One arginine and its neighbours: reading a designed protein interface

The most distinctive residue of this site is an arginine on a target helix, with more arginines close by on the same face. A binder that settles here has to answer that positive charge, and it also has to cover greasy and neutral polar ground nearby. The target is the pyridoxamine 5'-phosphate oxidase putative domain-containing protein from an Actinomycetota bacterium. The binder is a minibinder of 86 residues. Every structure and every outcome below is computed, not measured in a lab.

Target sequence: MRGDGTPGSCPVTPYVVNGQVVVTSTLAFTAKAAAVRRDARVALLAGGQLAVGSAEVFVDDSPRWFDENIREAEMEKFPPTRSILAVPGHRCLFPWYVGRIVIRFTPDSIERVEGGDEITATQLVNGKLRIEPILVEADGTPAVADLHDGAAQILFHEEHEKMADLRQVSLRGSVSEGRFLEIHRSGSLAPSPTGACAQLGELRSMARSARRNRDKISSWRAA
Starting binder sequence: MTKEELIERIERKMRAVEEDDDEANSEANEIEMRKLEAMLEAVKEGRVEEIEENANGRVEVELEDGEVLYGFLIDDDDDDLFGSYF

Predicted complex (target, then binder):
Amino acid sequence: MRGDGTPGSCPVTPYVVNGQVVVTSTLAFTAKAAAVRRDARVALLAGGQLAVGSAEVFVDDSPRWFDENIREAEMEKFPPTRSILAVPGHRCLFPWYVGRIVIRFTPDSIERVEGGDEITATQLVNGKLRIEPILVEADGTPAVADLHDGAAQILFHEEHEKMADLRQVSLRGSVSEGRFLEIHRSGSLAPSPTGACAQLGELRSMARSARRNRDKISSWRAA
Amino acid sequence: MTKEELIERIERKMRAVEEDDDEANSEANEIEMRKLEAMLEAVKEGRVEEIEENANGRVEVELEDGEVLYGFLIDDDDDDLFGSYF
């Protein structure tokens, strides 16, 4: 849940650790964990199944949890991790990347959901999170006729080059009388630019974010 | 993204760079600040033809003369789940 009480959603890379579904972020990005700490209700859509339940946050700002639990699986799945871990001395250069904020998910219910997950709508309906695959109209607008009135977040996401090129657009707004009124938009489905200078700039910006997050993350570890 | 939204995001990022007091990064932060200032000036002067943002928060602006400026404008905001793959 966002700070204003409206639902948020994002694409994630889940893992199974000791029989439990987990989602992680590096220390540069705290938004998922902040949302869970604010409101533990979580929904996960994957493989034609919608799981609704709760989550809790665990922090290990050392490389130990990452190394012991997801390093091998993430190396297989996620090209950015392969690139970072190929750098000699990455534990010294990118300690924020191998430290992890871990979100442990506990499902209360699971139901089948038809449709893909490339375009989804997320709503809070009668206190319960719902994620629904949706279509677009011919003009590219979200097809929201079957959604509930109220706040909605629309997520477009595309995975290209076996997760080497991940694209997303997030729309936030409301549904009323079968129409979506967009309030905010972020992201792009355009191909990501390539180049060493661009990638270095991204890494430096993430490292700065991790330094700014240090006190917040430390407070989450102590809690 | 509107011109006004882009200005706000650039200015927010400039504040984040200014607040980073890590001495090991002071030279890189000065370079980034100059880039952000150039982008902000171009937007305010109406020289921007096209704006594009990628999933990692990189924003590119194409100017009237074909020059491309860029910045990493996503910020870790508790209310913004953008950048969630990392």

The arginine is the target's R208, with R204, R211 and R212 around it. In the starting design, the binder's D20 and E32 form salt bridges with R208, while its K13 brings a like charge close. Elsewhere, the binder's F86 packs on the target's F29, F78, P80 and M206, and its strand 1 runs past the target's loop from S188 to P193. Each variant below is compared with the current lead, which at first is the starting design.

Problem: The mutations are A16E and E23P. Binder A16, on helix 1, packs on the target's R212. Binder E23, in a loop, has no steady target contact. What happens when both change?

Solution: The pair is predicted to destabilize the complex, so the starting design remains the current lead. The model does not place either new residue reliably, so there are no new contacts to read. A glutamate should suit R212 by charge, so the contacts leave this result unexplained, and the two mutations cannot be separated.

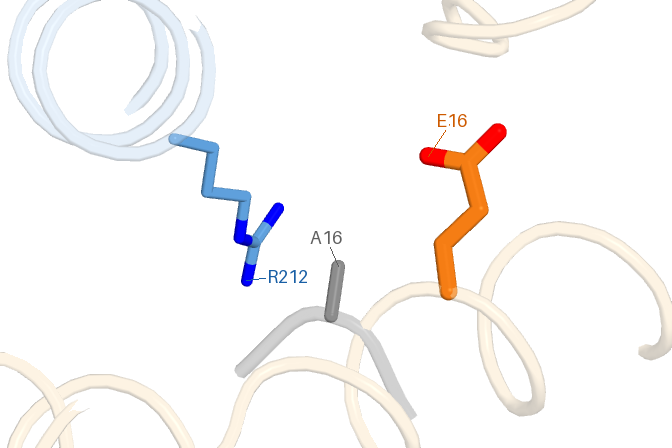
Close-up of A16E beside the target's R212, with the old side chain in gray, the new one in orange and the target residue in blue. Here and below, any dashes link polar atoms that lie close in one sampled model; a bond that most other predictions lack is treated as absent in the text.

Problem: The mutations are E53N and G83F. Binder E53, on strand 1, makes a hydrogen bond from its backbone to the target's S188. Binder G83, in a loop, only grazes the target's F29 and Q168. Does this variant help?

Solution: Predicted binding is weaker, and the starting design stays in place. Again the new side chains have no dependable position. A phenylalanine is far larger than a glycine and may be hard to fit here, but that is only an inference, and E53N could equally be involved.

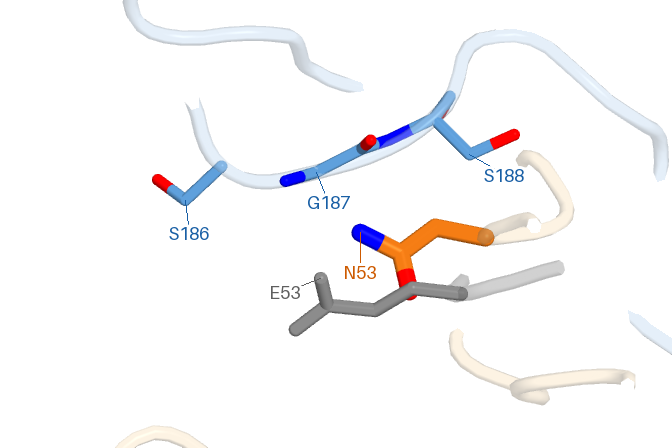
Close-up of E53N, the variant laid onto the earlier design's pose, with the target's S186, G187 and S188.

Problem: The mutations are A16N and N54F. Binder A16 packs on the target's R212, and binder N54, on strand 1, packs on the target's P193. What do a polar residue at 16 and an aromatic one at 54 do?

Solution: This variant is predicted to stabilize the complex and becomes the current lead. N16 still packs on R212 and adds a hydrogen bond to it. F54 now packs on P191, S192 and P193. A likely reason is that a broad nonpolar ring suits a stretch containing two prolines, though the mutations came together and neither can claim the gain.

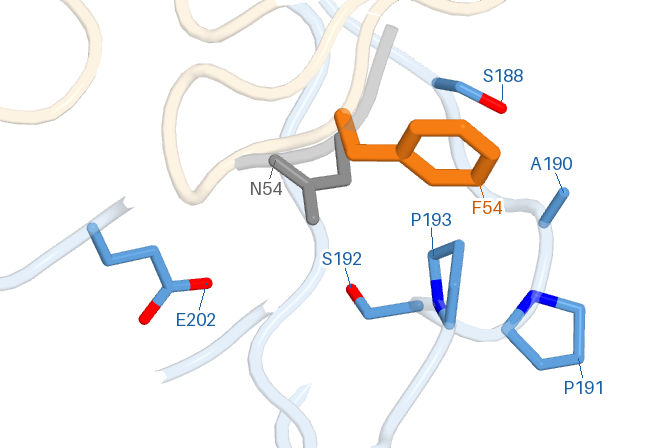
Close-up of N54F with the target's S188, A190, P191, S192, P193 and E202.

Problem: The mutations are F54W and I74S. Binder F54 packs on the target's P191, S192 and P193. Binder I74, in a loop, packs on the target's F29. Is a larger ring at 54, with a small polar residue at 74, an improvement?

Solution: Predicted binding is about the same, and the current lead is kept. W54 makes hydrogen bonds to the backbone of A190 and P191 and still packs on S192 and P193, while S74 merely brushes S205. The new polar contacts at 54 may be offset by the lost nonpolar contact at 74.

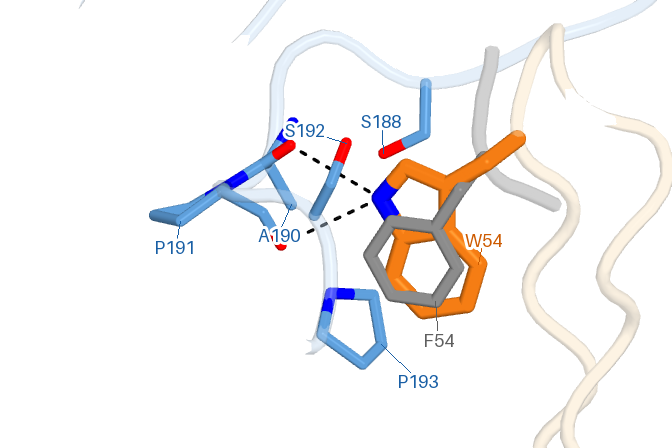
Close-up of F54W with the target's S188, A190, P191, S192 and P193.

Problem: The mutations are K13E and Y85P. Binder K13, on helix 1, hydrogen-bonds to the target's S205 but sits near R208, which has the same charge. Binder Y85, in a loop, packs on the target's P11 and L166 and hydrogen-bonds to H157. What follows from changing both?

Solution: Predicted binding is stronger, and this variant is the new current lead. E13 forms a salt bridge with R208, although binder E32 loses its own. P85 has only slight contact with L166. Replacing repulsion with attraction at R208 probably helps, but the share due to Y85P is unknown.

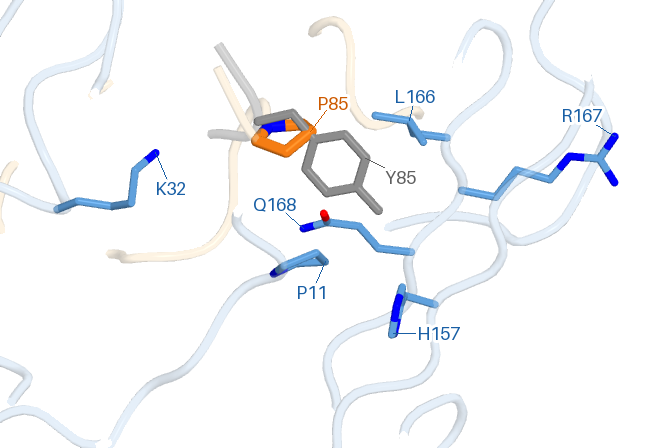
Close-up of Y85P with the target's P11, K32, H157, L166, R167 and Q168.

Problem: The single mutation is R58Y. Binder R58, on strand 2, packs on the target's P193. Can a tyrosine take its place?

Solution: The mutation is predicted to destabilize the complex, so R58 stays. Y58 still packs on P193, and binder N16 regains a hydrogen bond to R212. Against that, the backbone hydrogen bond between binder M1 and the target's R185 is lost. The contacts at position 58 itself do not explain the drop.

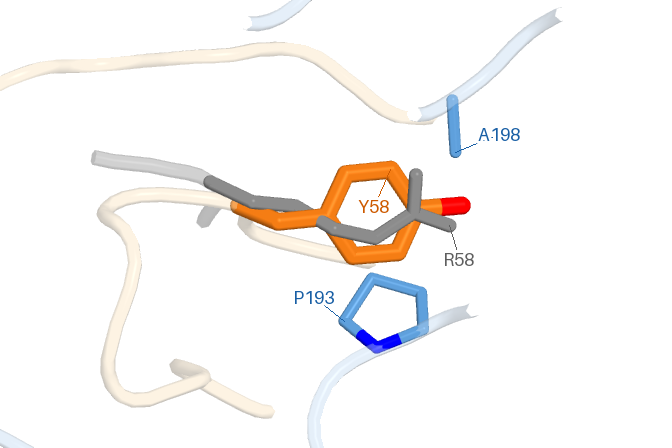
Close-up of R58Y with the target's P193 and A198.

Problem: The mutations are E13F and R58H. Binder E13 forms a salt bridge with the target's R208, and binder R58 packs on P193. How does the complex fare with an aromatic residue at each position?

Solution: Predicted binding is weaker, and the current lead does not change. F13 has only marginal contact with S205 and R208, while H58 packs on P193 and A198. Binder M1 and E5 also lose their hydrogen bonds to R185 and H184. Removing the negative charge that faces R208 is a plausible part of the cause, but R58H may contribute too.

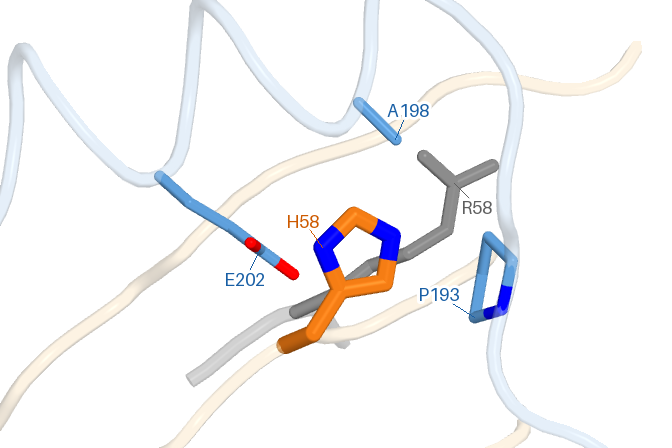
Close-up of R58H with the target's P193, A198 and E202.

Problem: The mutations are R58L and D80M. Binder R58 packs on the target's P193. Binder D80, in a loop, lies at the edge of the target's R2 and A31. Do two nonpolar side chains serve better?

Solution: They do not: the pair is predicted to destabilize the complex, and the current lead holds. L58 keeps the packing on P193, M80 has a faint contact with A31, and binder F82 no longer packs on G187. Methionine cannot offer R2 an opposite charge, which may matter, but the two mutations are not separated.

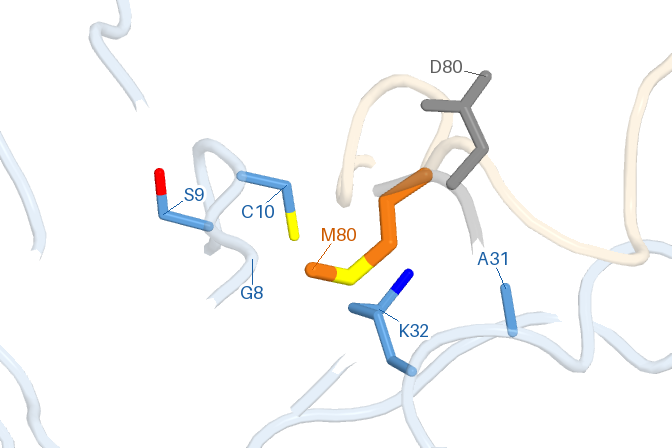
Close-up of D80M, the old binder laid onto the new pose, with the target's G8, S9, C10, A31 and K32.

Problem: The single mutation is L81A. Binder L81, in a loop, packs on the target's G8, A31 and K32. How much does trimming it cost?

Solution: Very little, as predicted binding is about the same, and the current lead keeps L81. A81 scarcely reaches A31. Binder F82, however, now packs on G8, S9 and A35 while giving up Q168 and G187. The large neighbouring ring may be making up for the missing leucine.

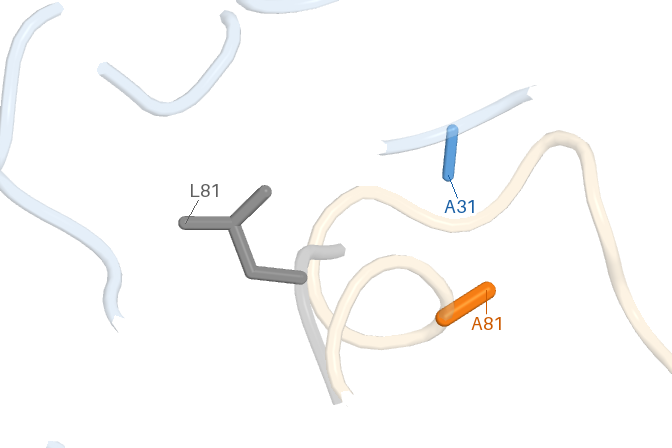
Close-up of L81A, the old binder laid onto the new pose, with the target's A31.

Problem: The mutations are N56H and F82L. Binder N56, in a loop, packs on the target's E202. Binder F82 packs on the target's Q168, S186 and G187. What is the balance of the two changes?

Solution: There is no clear change in predicted binding, so the current lead stands. H56 packs on F29, E202 and M206 and hydrogen-bonds to E202. L82 keeps only Q168. One side gains contacts as the other loses them, which may be why the result is flat.

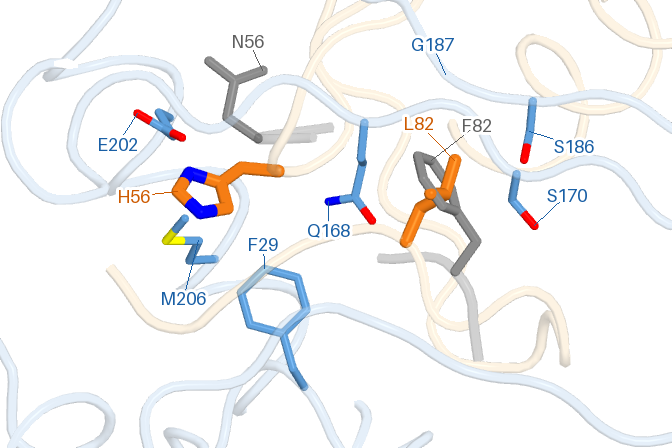
Close-up of F82L and N56H with the target's F29, Q168, S170, S186, G187, E202 and M206.

Problem: The mutations are N16E and N56K. Binder N16 packs on the target's R212, and binder N56 packs on the target's E202. Each new residue is opposite in charge to its target neighbour. Does that pay?

Solution: The predicted effect is neutral, and the current lead is retained. E16 forms a salt bridge with R212, but K56 packs on F29 instead of E202. Binder R12 now brings a like charge close to R212, and contacts from binder M1, E5 and D20 disappear. The new attraction may be cancelled by these changes.

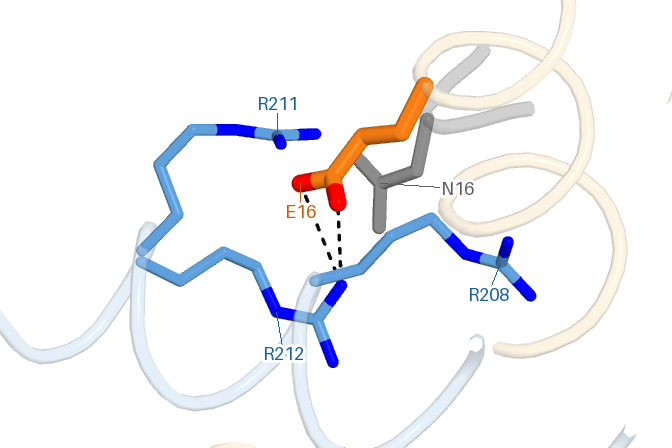
Close-up of N16E, the old binder laid onto the new pose, with the target's R208, R211 and R212.

Problem: The mutations are D76N and F86Y. Binder D76, in a loop, packs on the target's F29 and T30 and hydrogen-bonds to T30, N213 and the backbone of T30 and A31. Binder F86, near the chain's end, packs on F29, F78, P80 and M206. What does this pair do?

Solution: It is predicted to stabilize the complex and becomes the current lead. N76 hydrogen-bonds to T30, S209 and N213 and to the backbone of A28 and T30. Y86 packs on F29, F78, Y97 and M206, and its backbone hydrogen-bonds to T26. An uncharged polar side chain probably suits the neutral polar surroundings of position 76, but the gain belongs to the pair.

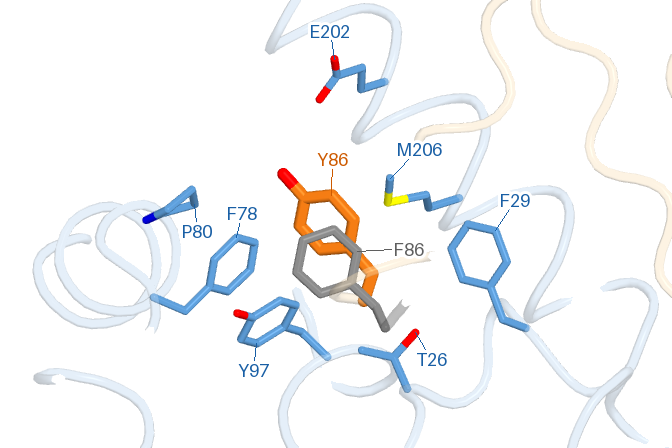
Close-up of F86Y with the target's T26, F29, F78, P80, Y97, E202 and M206.

Problem: The mutations are F72L and P85E. Binder F72, on strand 3, packs on the target's G201, E202 and S205. Binder P85 packs on the target's F78. Can both be replaced?

Solution: Predicted binding is weaker, so both residues stay. L72 packs on E202, S205 and M206, and E85 packs on P11 and V12. Binder N56 loses E202, and M1 loses R185. A charged side chain beside nonpolar P11 and V12 is a likely poor match, though F72L may share the blame.

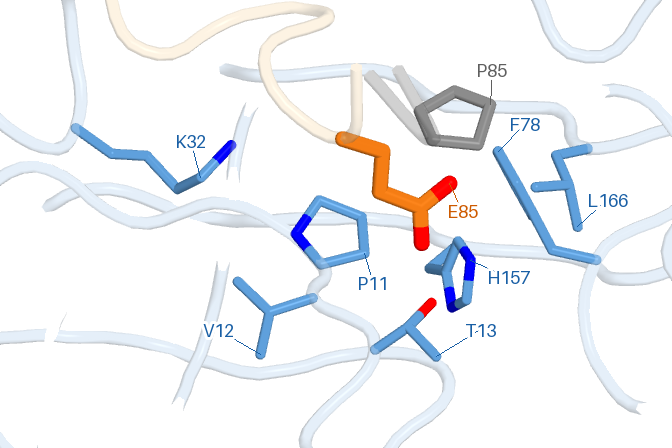
Close-up of P85E with the target's P11, V12, T13, K32, F78, H157 and L166.

Problem: The mutations are N29D and F72Y. Binder N29, on helix 2, hydrogen-bonds to the target's R208, and binder F72 packs on G201, E202 and S205. Do an added charge and an added hydroxyl help?

Solution: Predicted binding barely moves, and the current lead remains. D29 forms a salt bridge with R204 in place of the hydrogen bond to R208. Y72 keeps all of the old packing and hydrogen-bonds to the backbone of A198. The contacts look at least as good as before, so they do not explain the absence of a gain.

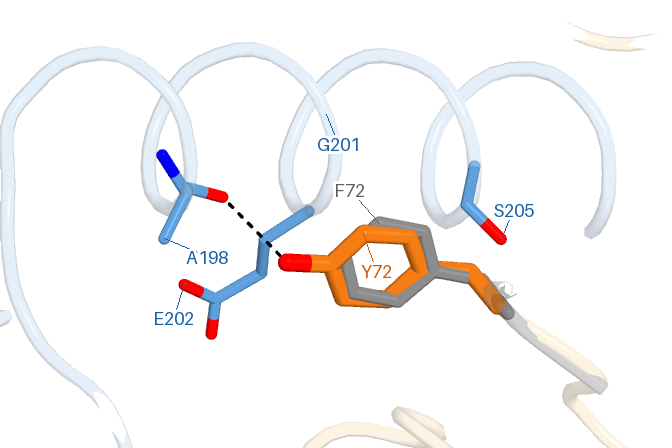
Close-up of F72Y with the target's A198, G201, E202 and S205.

Problem: The mutations are N25F and N76D. Binder N25, in a loop, lies just within reach of the target's R211. Binder N76 packs on F29 and T30 and hydrogen-bonds to T30, S209, N213 and the backbone of A28 and T30. What happens with a ring at 25 and a charge at 76?

Solution: The variant is predicted to destabilize the complex, and the current lead is unchanged. F25 packs on R204. D76 keeps T30 and N213 but loses S209 and the backbone of A28. Binder D20 and D22 gain salt bridges to the arginines, yet the prediction still falls. The charge at 76 may suit its neutral neighbours less well, though N25F is a second suspect.

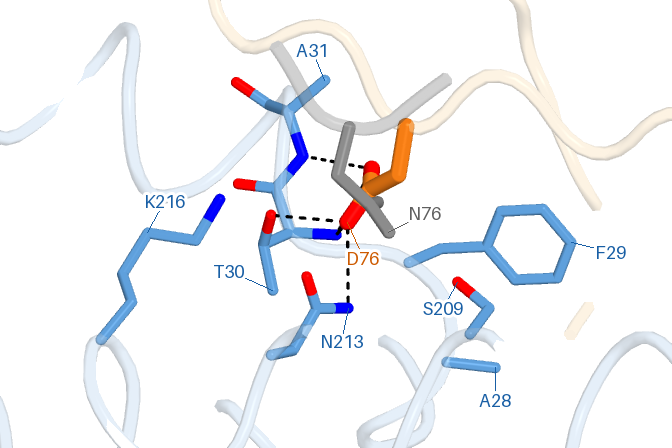
Close-up of N76D, paired here with N25F, with the target's A28, F29, T30, A31, S209, N213 and K216.

Problem: The mutations are F72Y and N76D. Binder F72 packs on the target's G201, E202 and S205, and binder N76 has the same hydrogen bonds as in the previous variant's starting point. How does this combination do?

Solution: Predicted binding is weaker, and the current lead is kept. Y72 again packs as before and hydrogen-bonds to the backbone of A198. D76 is left with a weak contact to K216 and none of the earlier hydrogen bonds. That loss is the likelier cause, since F72Y came without a penalty when paired with N29D, but the test is not clean.

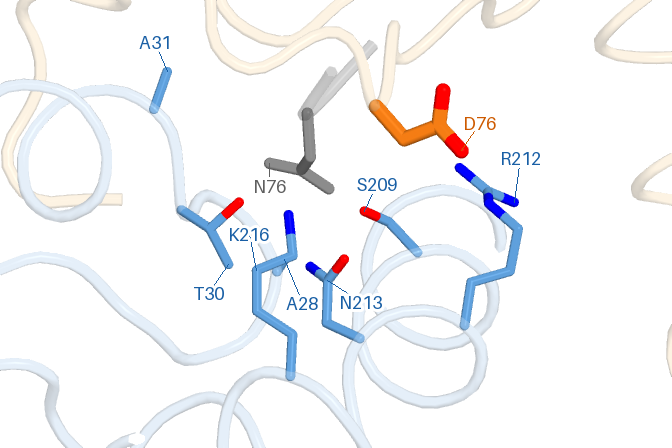
Close-up of N76D, paired here with F72Y, with the target's A28, T30, A31, S209, R212, N213 and K216.

Problem: The single mutation is E52Y. Binder E52, on strand 1, packs on the target's S188 and hydrogen-bonds to it. Is a tyrosine better or worse here?

Solution: The mutation is predicted to stabilize the complex, and it becomes the current lead. Y52 gives up the hydrogen bond but packs on both S188 and A190. Next to it, binder E53 packs on S186 and its side chain hydrogen-bonds to the backbone of G187. The larger ring probably covers this small-residue surface better than a charged side chain does.

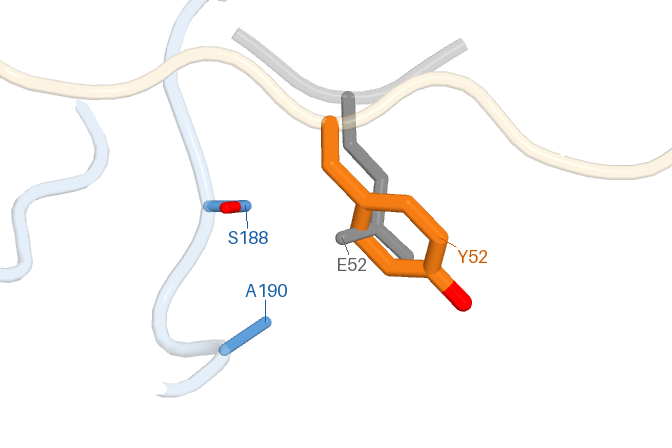
Close-up of E52Y with the target's S188 and A190.

The last lead is also the best design overall. It carries K13E, A16N, E52Y, N54F, D76N, Y85P and F86Y, and its predicted binding is far stronger than that of the starting design.

Final binder sequence: MTKEELIERIEREMRNVEEDDDEANSEANEIEMRKLEAMLEAVKEGRVEEIYEFANGRVEVELEDGEVLYGFLIDNDDDDLFGSPY

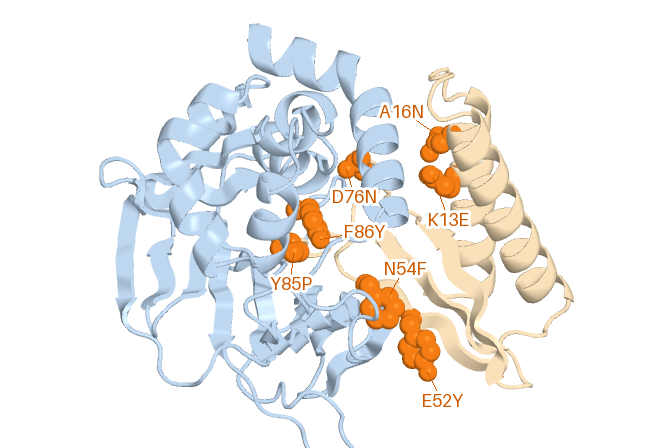
The whole final complex, target in pale blue and binder in pale orange, with the side chains that differ from the start shown as orange spheres.

What does this target want from a binder? Around R208, the predictions favor negative charge: E13, D20 and D22 all form salt bridges with the arginines in the final model. More charge is not always better, since N16E and N29D both sat in variants with no gain. Asparagine serves at 16 and 29.

Along the target's loop from S188 to P193, the predictions favor aromatic side chains. Y52 has the clearest support, because it was tested alone. F54 came in with A16N, and tryptophan there did no better in its pair. At 58, keep arginine: tyrosine alone was predicted to be worse, and both variants with histidine or leucine also fell.

At 76, a neutral polar asparagine is favored near T30 and S209, and both variants that restored aspartate lost ground, each with a partner mutation. At 86, a large aromatic residue fills the nonpolar patch of F29, F78 and M206, with tyrosine in the best design. At 72, an aromatic residue is the safer choice, and at 85 proline is preferable to glutamate, though those tests were paired.

Avoid, above all, placing positive charge against R208 or taking away the negative charge that answers it. Treat 81 as a position with some freedom, since alanine there cost little. All of this is what the predictions favor, and only an experiment can show whether the design binds.